An aspartate sits in the middle of a β-strand, with a glutamate two places before it and a leucine and a phenylalanine directly after it. A binder for this site therefore has to answer negative charge and greasy surface almost side by side. The strand belongs to a surface-adhesin protein E-like domain-containing protein from Nitrosomonadales, and the chain shown may be one domain of it.

Target sequence: MKKLLLILILALMNTNAIAEWTAVKWDHEDGGLTLYVDHATIRKENNRVKMLSLTDFEVIEKNETDLFSSRTQNEFDCEGKKMRQLYYALYSGSMGKGKMEHSNSEHLKWMPVKSGSMEEAMWTIACGKKA

The aspartate is Asp66, flanked by Glu64, Leu67 and Phe68. The binder is an 81-residue minibinder that meets the target mainly through two helices and the loop after the second.

Starting binder sequence: MSEKVKEFKKKMKEFRELRDEFYEQAKRLKEEGKLPPSDVKEGRRLLAKMEYDIIMNYASGNDDYVAEGKSEVIKFIQSLQ

The two are predicted to dock like this:
């Protein structure tokens, strides 16, 4: 019982959720990247929300970039309409696949969420605003 | 083509030139037995960061959202001997 229960607890603690990437549209002049969010990663604490997003660069011509995607954890100030990046990981493959070439967990500064931007599309979802 | 797209393509061309210079110097130093694995890792890290920051500045609604790190890449490549 004790060993089996401990093994089960450790397995549950080490289980990774399968990402459910949902495509998000925002106005951009000619494309070149696709934005995705994972709704299951939304974590709300009062006016602050954290959420994972993925930016896929595969639609950019291959000779333009060496990186194909990035996974980012962002934090949103819903009332202040601000966002900051907490963590990113860069991948050599599309959709967060392939080799992780680089990651960084240093928080970026809070920046305003401008109308019509990729950031606003994310903020709208994270903060439960209507489109 | 918009000015934002033109600026992005210009920055990506500069990035590719620096990336190619890094790998050419790395190849030469490896053939000379003078390329520690830590220099390969650092060069790749700085290049990946530069590329990502160019892409993010292109995608973001905020002008100059992040510093792109071009001077750091140049300094690192110049330090290889």
């Amino acid at each position: 019982m004790k060993k089996l229960l401990l093994i089960l607890i450790l397995a549950l603690m080490n289980t990774n959720a399968i990402a459910e990437w949902t495509a998000v549209k925002w106005d951009h002049e000619d494309g070149g990247l696709t934005l995705y969010v994972d709704h299951a990663t939304i974590r709300k604490e009062n006016n602050r929300v954290k959420m994972l997003s993925l930016t896929d660069f595969e639609v950019i011509e291959k000779n333009e970039t060496d990186l194909f995607s990035s996974r980012t954890q962002n934090e949103f100030d819903c009332e202040g309409k601000k966002m900051r990046q907490l963590y990113y990981a860069l991948y050599s493959g599309s959709m967060g696949k392939g080799k992780m070439e680089h990651s960084n967990s240093e928080h970026l500064k809070w920046m305003p969420v401008k109308s019509g931007s990729m950031e606003e599309a994310m903020w709208t979802i994270a903060c439960g605003k209507k489109a | 083509m918009s000015e934002k797209v033109k600026e992005f393509k210009k920055k990506m061309k500069e990035f590719r030139e620096l990336r190619d210079e890094f790998y050419e110097q790395a190849k030469r130093l490896k053939e000379e037995g003078k390329l520690p694995p830590s220099d390969v890792k650092e060069g790749r890290r700085l290049l990946a960061k530069m590329e990502y920051d160019i892409i993010m500045n292109y995608a973001s609604g905020n002008d100059d959202y992040v510093a792109e790190g071009k001077s750091e890449v140049i300094k690192f490549i110049q330090s290889l001997q």

In this parent, binder Arg16 and Arg19 on helix 1 form salt bridges with target Glu64 and Asp66. On helix 2, Ile55 packs against Phe57 and Thr65, and Tyr52 reaches Ser70, Gln85, Tyr88 and Leu90. All structures and effects here are computed, judged by how a structure prediction model rates the interface; none is measured. Each round alters the parent, the best design so far, and replaces it only if predicted to be better.

The first round makes two changes on helix 2, E51K and Y58A. Glu51 packs on Thr65, Asp66 and Leu67 and hydrogen-bonds the backbone of Asp66 and Leu67, though its charge sits close to that of Asp66. Tyr58 hydrogen-bonds the backbone of Gly31. Our model estimates that E51K with Y58A greatly diminishes binding. It finds no pose it trusts, so new contacts can't be described. Alanine cannot replace the tyrosine's hydrogen bond, which may contribute. The parent stays.

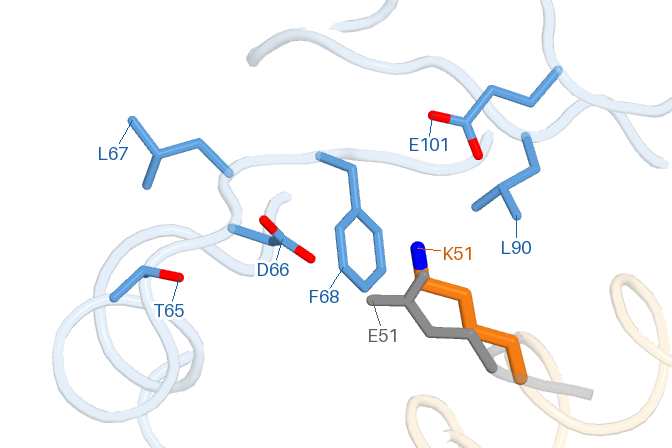
E51K, with the old side chain in gray, the new one in orange, and target residues including Thr65, Asp66, Leu67 and Phe68 in blue. These views use one predicted model apiece and draw its polar contacts as dashes; a bond that most other predictions lack is treated as absent in the text.

The next round combines S2T, R45K and E51R. Ser2 has no steady contact, Arg45 packs on His102, and Glu51 has the contacts just described. Here's what the three changes do to this binder: by prediction, they lower affinity by a wide margin. Again the model gives no reliable pose, so the contacts don't explain the result or show which change matters. The parent is kept.

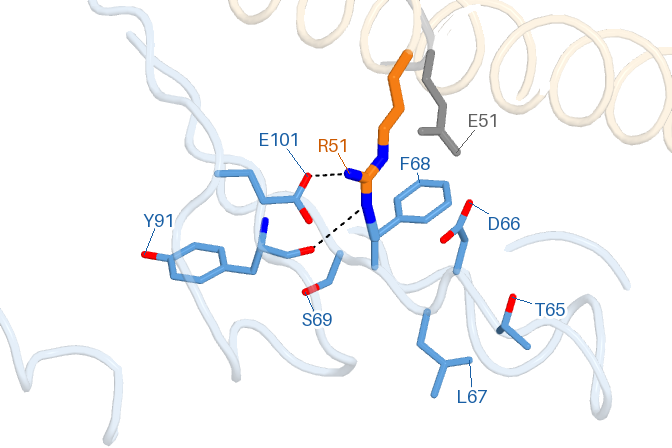
E51R beside target residues Thr65, Asp66, Leu67, Phe68 and Glu101.

Now come R16Y, I55L and G61W. Arg16 forms a salt bridge with Glu64 and hydrogen-bonds its backbone, Ile55 packs on Phe57 and Thr65, and Gly61, in the loop, only grazes Lys114. Computed for this trio: weaker binding to the target. Leu55 keeps its partners and adds Val59, while Trp61 covers Met83, Gln85, Met118 and Glu119. Tyr16 keeps the backbone bond but has no positive charge to offer Glu64, a plausible part of the cost. The parent does not change.

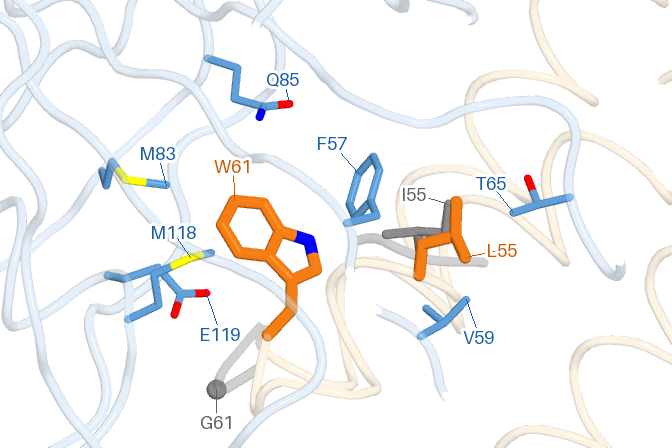
I55L and G61W near target residues Phe57, Thr65, Met83, Met118 and Glu119.

This round pairs Y23R on helix 1 with A59Y on helix 2. Tyr23 has no steady contact, and Ala59 packs on Leu33. Y23R with A59Y, binder against the target: a large predicted improvement on the parent. Arg23 forms a salt bridge with Asp66. Tyr59 packs on His28, Gly31 and Leu33 and hydrogen-bonds the backbone of Gly31. Added charge pairing and added aromatic surface could each help, but the two are not separated. This design becomes the parent.

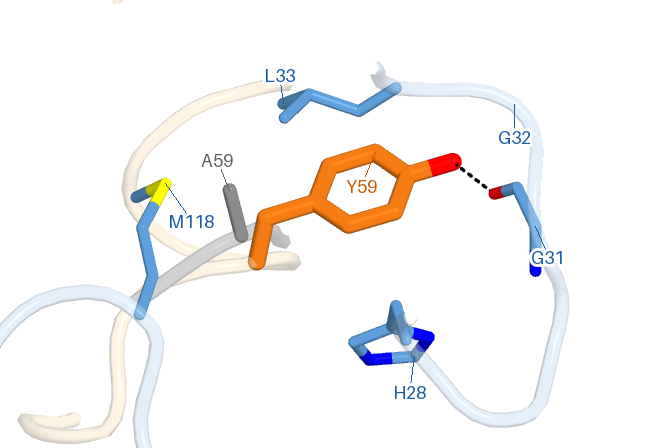
A59Y among target residues His28, Gly31, Gly32 and Leu33.

V5A, K49Q and G61Q follow. Val5 grazes Asp30, Lys49 packs on His102, and the backbone of Gly61 hydrogen-bonds Glu119. Our model estimates that the three together greatly diminish binding. Ala5 has no steady contact, Gln49 hydrogen-bonds Tyr88 instead of packing on His102, and Gln61 only skims Lys114 and Ser117. The lost bond to Glu119 may matter, though the trio cannot be untangled. The parent remains.

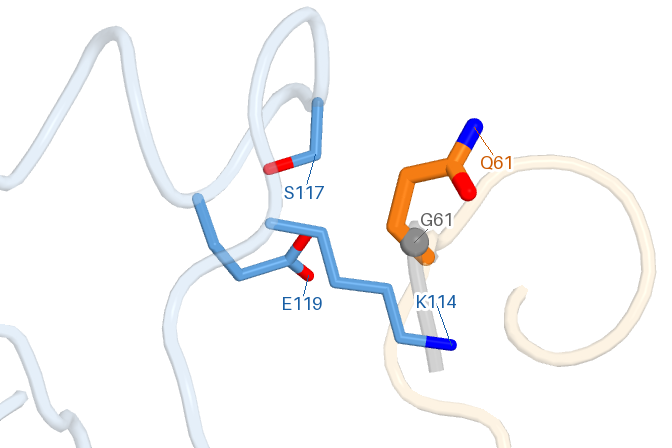
G61Q near target residues Lys114, Ser117 and Glu119.

Next are K4A, K49I and D64Q. Lys4 and Asp64 have no steady contact, while Lys49 packs on His102. Here's what this set does to the binder: it raises predicted affinity, plainly though not dramatically. Ala4 still touches nothing, and Ile49 still packs on His102. Gln64 now packs on Leu108, Lys109 and Met111 and hydrogen-bonds the backbone of Lys109. Those new polar and packing contacts in the loop may contribute. The design carries forward as the parent.

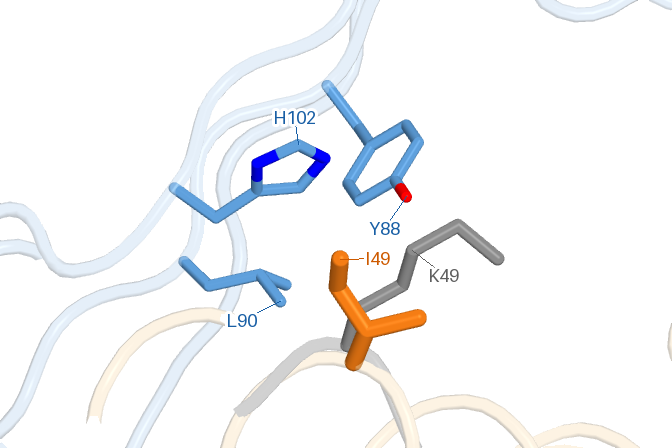
K49I near target residues Tyr88, Leu90 and His102.

D20K, I55A and S60T are tried together. Asp20 has no steady contact, Ile55 packs on Phe57, and Ser60 hydrogen-bonds Glu119. Computed for this trio: much weaker binding to the target. No dependable pose emerges to show new contacts. Alanine offers Phe57 less greasy surface than isoleucine, one possible reason. The parent holds.

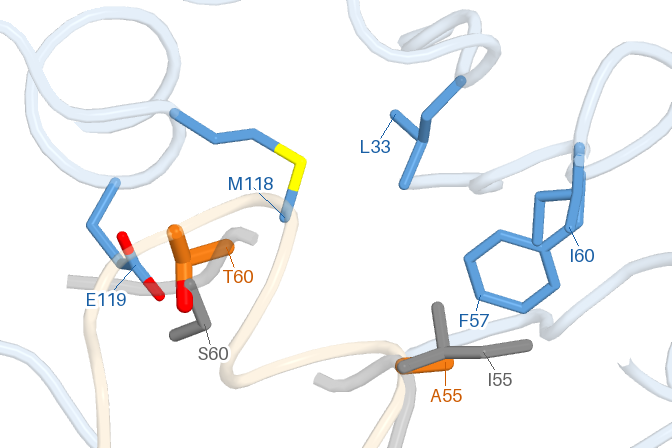
I55A and S60T near target residues Leu33, Phe57, Met118 and Glu119.

I49Q and Y59K both fall on helix 2. Ile49 packs on His102; Tyr59 packs on His28, Gly31, Gly32 and Leu33 and hydrogen-bonds the backbone of Gly31. I49Q with Y59K, binder against the target: a large predicted regression from the parent. The model cannot place the pair with confidence. Lysine lacks the aromatic ring that tyrosine lays on this patch, which may weigh here. The parent is unchanged.

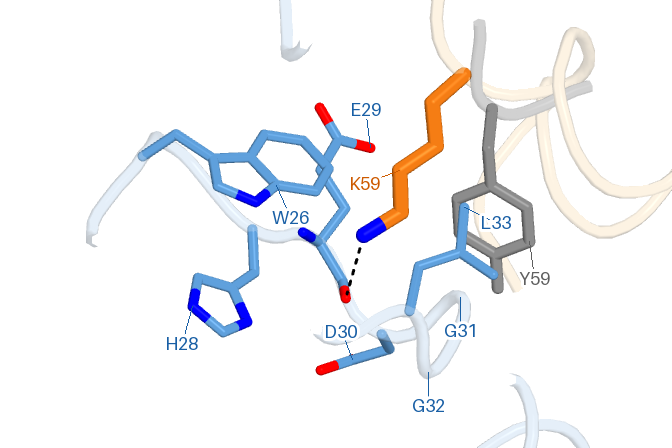
Y59K near target residues Trp26, His28, Gly31 and Leu33.

R44F and E51K come next. Arg44 forms a salt bridge with Glu101, despite Lys99 nearby. Glu51 packs on Thr65 and Leu67 and hydrogen-bonds the backbone of Asp66 and Leu67. Our model estimates that the pair leaves binding about where it was. Phe44 barely reaches Glu101, and Lys51 packs on Phe68. On helix 1, Arg16 and Arg19 exchange acidic partners, and Arg23 loses Asp66. Phenylalanine has no charge to pair with Glu101, so a loss there may offset a gain elsewhere. The parent stays in place.

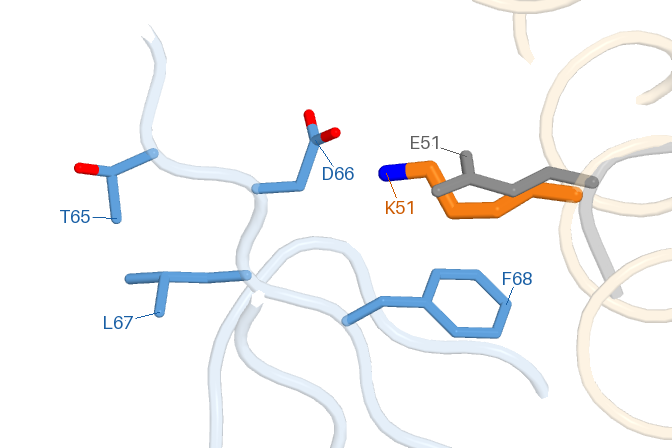
E51K near target residues Thr65, Asp66, Leu67 and Phe68.

E51K is now paired with Y65F. Glu51 has the same contacts as in the previous round, and Tyr65, in the loop, hydrogen-bonds Gln85 and packs on Leu108. Here's what the pair does to this binder: it raises predicted affinity, by a plain margin. Lys51 hydrogen-bonds the backbone of Leu67 and packs on Phe68, while Phe65 keeps Leu108 but gives up Gln85. Phe8 and Met12 gain packing on Phe57. Replacing a negative charge near Asp66 with a positive one is a likely help, though not an isolated one. This design is the new parent.

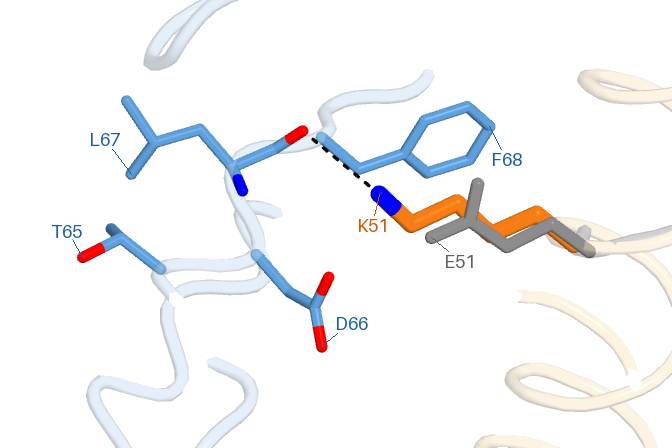
E51K, here combined with Y65F, near target residues Thr65, Asp66, Leu67 and Phe68.

K51R and I55T test the same stretch of helix 2. Lys51 has the contacts just gained, and Ile55 packs on Phe57 and Phe68. Computed for K51R with I55T: essentially unaltered binding to the target. Arg51 hydrogen-bonds the backbone of Asp66 and packs on Asp66 and Phe68; Thr55 keeps only Phe57. Arginine preserves the positive charge, which may be why little is lost. The parent is retained.

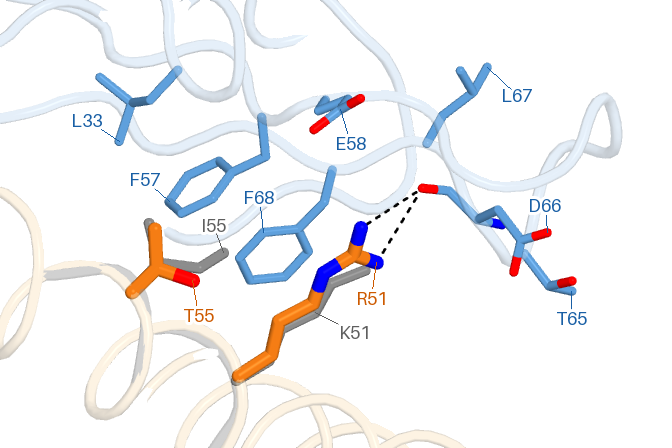
K51R and I55T near target residues Phe57, Asp66, Leu67 and Phe68.

Q25L, I49K and Y59F are combined. Gln25 has no steady contact and Ile49 packs on His102. Tyr59 packs on Trp26, His28, Leu33 and Phe57 and hydrogen-bonds the backbone of Gly31. Q25L, I49K and Y59F, binder against the target: a large predicted regression from the parent. Leu25 stays idle, Lys49 still packs on His102, and Phe59 keeps most of its packing. Phenylalanine lacks the hydroxyl, so the bond to Gly31 is gone, a possible part of the cost. The parent carries on.

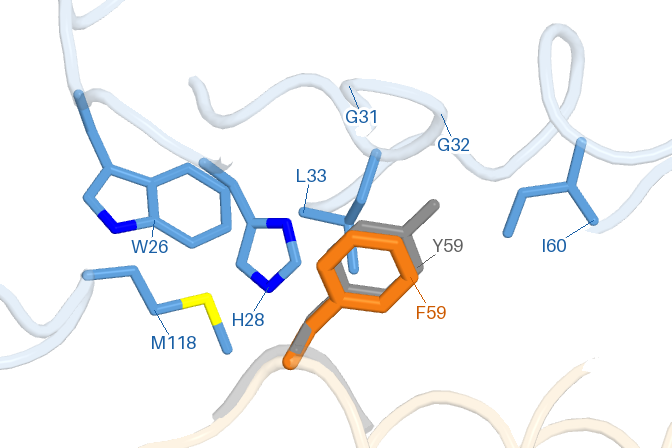
Y59F near target residues Trp26, His28, Gly31 and Leu33.

R19S and Q64E alter helix 1 and the loop. Arg19 forms salt bridges with Glu64 and Asp66; Gln64 packs on Leu108, Lys109 and Met111 and hydrogen-bonds the backbone of Lys109. Our model estimates that this pair diminishes binding. Ser19 has no steady contact, and Glu64 of the binder forms a salt bridge with Lys109 but loses the other loop contacts. Serine has no charge to answer the target's acids, a likely factor. The parent stands.

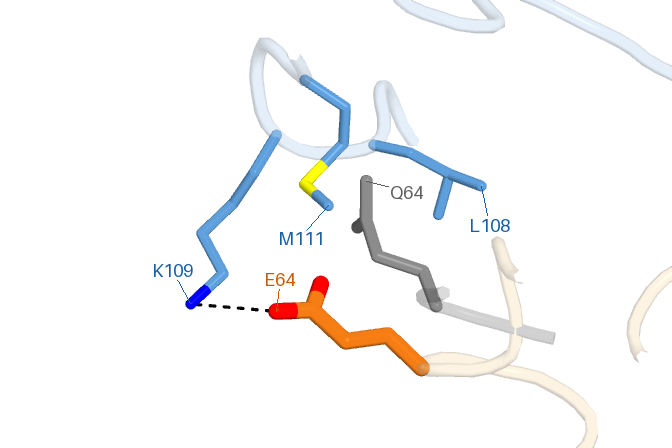
Q64E near target residues Leu108, Lys109 and Met111.

R19K, A48E and F65N are next. Arg19 has the same salt bridges, Ala48 packs on Glu101, and Phe65 packs on Leu108. Here's what the trio does to this binder: it lowers predicted affinity by a wide margin. The whole pose shifts. Lys19 only grazes Thr65, Asn65 touches nothing steadily, and Glu48 sits against Glu101. Two like charges there probably repel, though all three changes may contribute. The parent is kept.

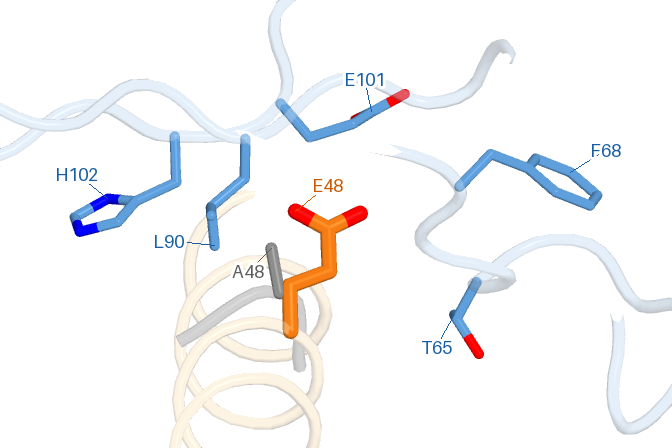
A48E near target residues Thr65, Leu90, Glu101 and His102.

M56W and Q64L follow. Met56 lightly touches Thr55 and Met118, and Gln64 has the loop contacts already described. Computed for M56W with Q64L: practically unaltered binding to the target. Trp56 packs on Met118, Glu119 and Met122 and hydrogen-bonds Glu119, but Ser60 and Gly61 lose their bonds to that glutamate. Leu64 keeps only Leu108. Gains and losses may cancel. The parent does not move.

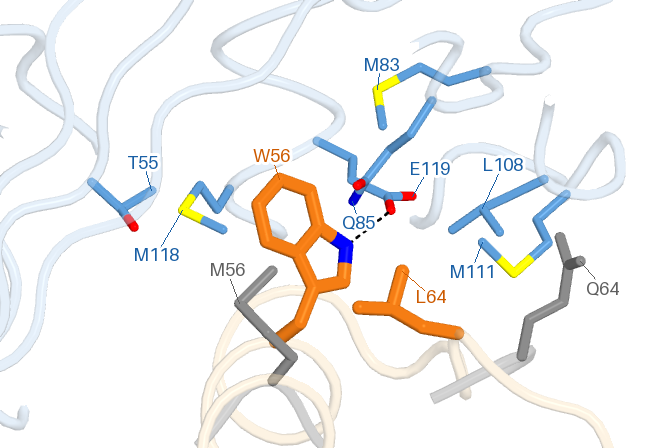
M56W and Q64L near target residues Leu108, Lys109's neighbor Met111, Met118 and Glu119.

Y52P and Q64M are paired. Tyr52 packs on Phe68, Ser70, Tyr88 and Leu90 and hydrogen-bonds Gln85, while Gln64 is as before. Y52P with Q64M, binder against the target: a large predicted regression from the parent. The model offers no trustworthy pose. Proline tends to disrupt a helix and also removes the aromatic ring, a likely reason. The parent remains.

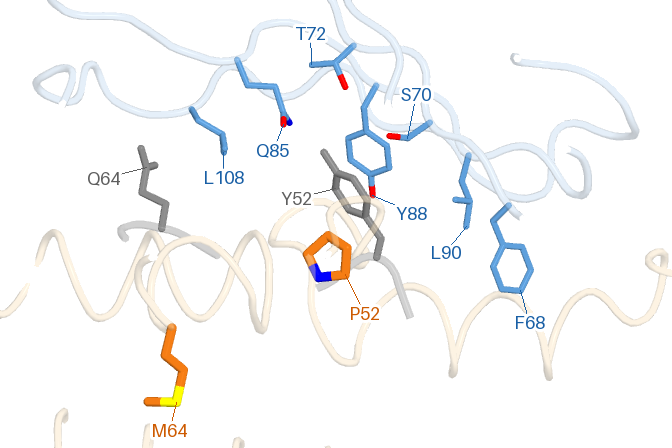
Y52P and Q64M near target residues Phe68, Gln85, Tyr88, Leu90 and Leu108.

The overall best is the design that gained E51K and Y65F. It also carries Y23R, A59Y, K4A, K49I and D64Q, and is predicted to be far better than the starting binder.

Final binder sequence: MSEAVKEFKKKMKEFRELRDEFREQAKRLKEEGKLPPSDVKEGRRLLAIMKYDIIMNYYSGNDQFVAEGKSEVIKFIQSLQ

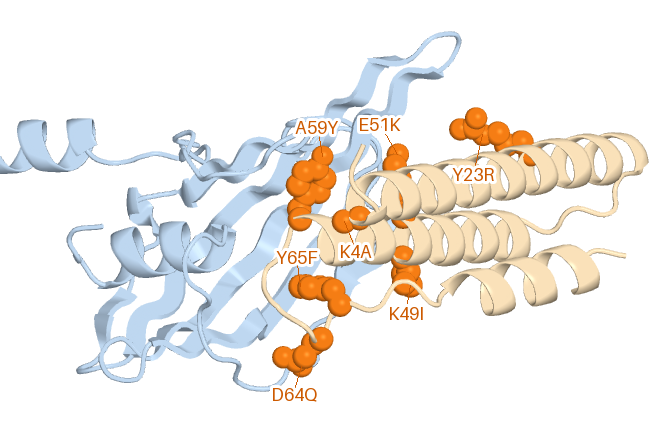
The whole final complex, target pale blue and binder pale orange, with side chains that differ from the start shown as orange spheres.

For this target, the predictions favor positive charge facing Glu64 and Asp66. Arginines at binder positions 16 and 19 supply it, and the rounds that replace them come out worse, always alongside other changes. At position 51, lysine is in the best design and arginine holds level there, though both also appear in early rounds with poor predictions.

Along helix 2, the predictions favor tyrosine at 52 and 59, which combine aromatic packing with a hydrogen bond. Position 55 suits a side chain that packs on Phe57: isoleucine is in the best design, and threonine is tolerated beside K51R. Isoleucine at 49 packs on His102, but its own share of the gain is unproven. Arg44 pairs with Glu101, yet its loss is roughly balanced when E51K comes with it.

In the loop, glutamine at 64 and phenylalanine at 65 cover the Leu108 region, although leucine at 64 holds level alongside M56W. Gly61 bonds through its backbone, and larger residues there appear only in weaker rounds. The predictions advise against an acid at 48, beside Glu101, and against proline within helix 2. Because every round mixes changes, these are leanings to test one at a time.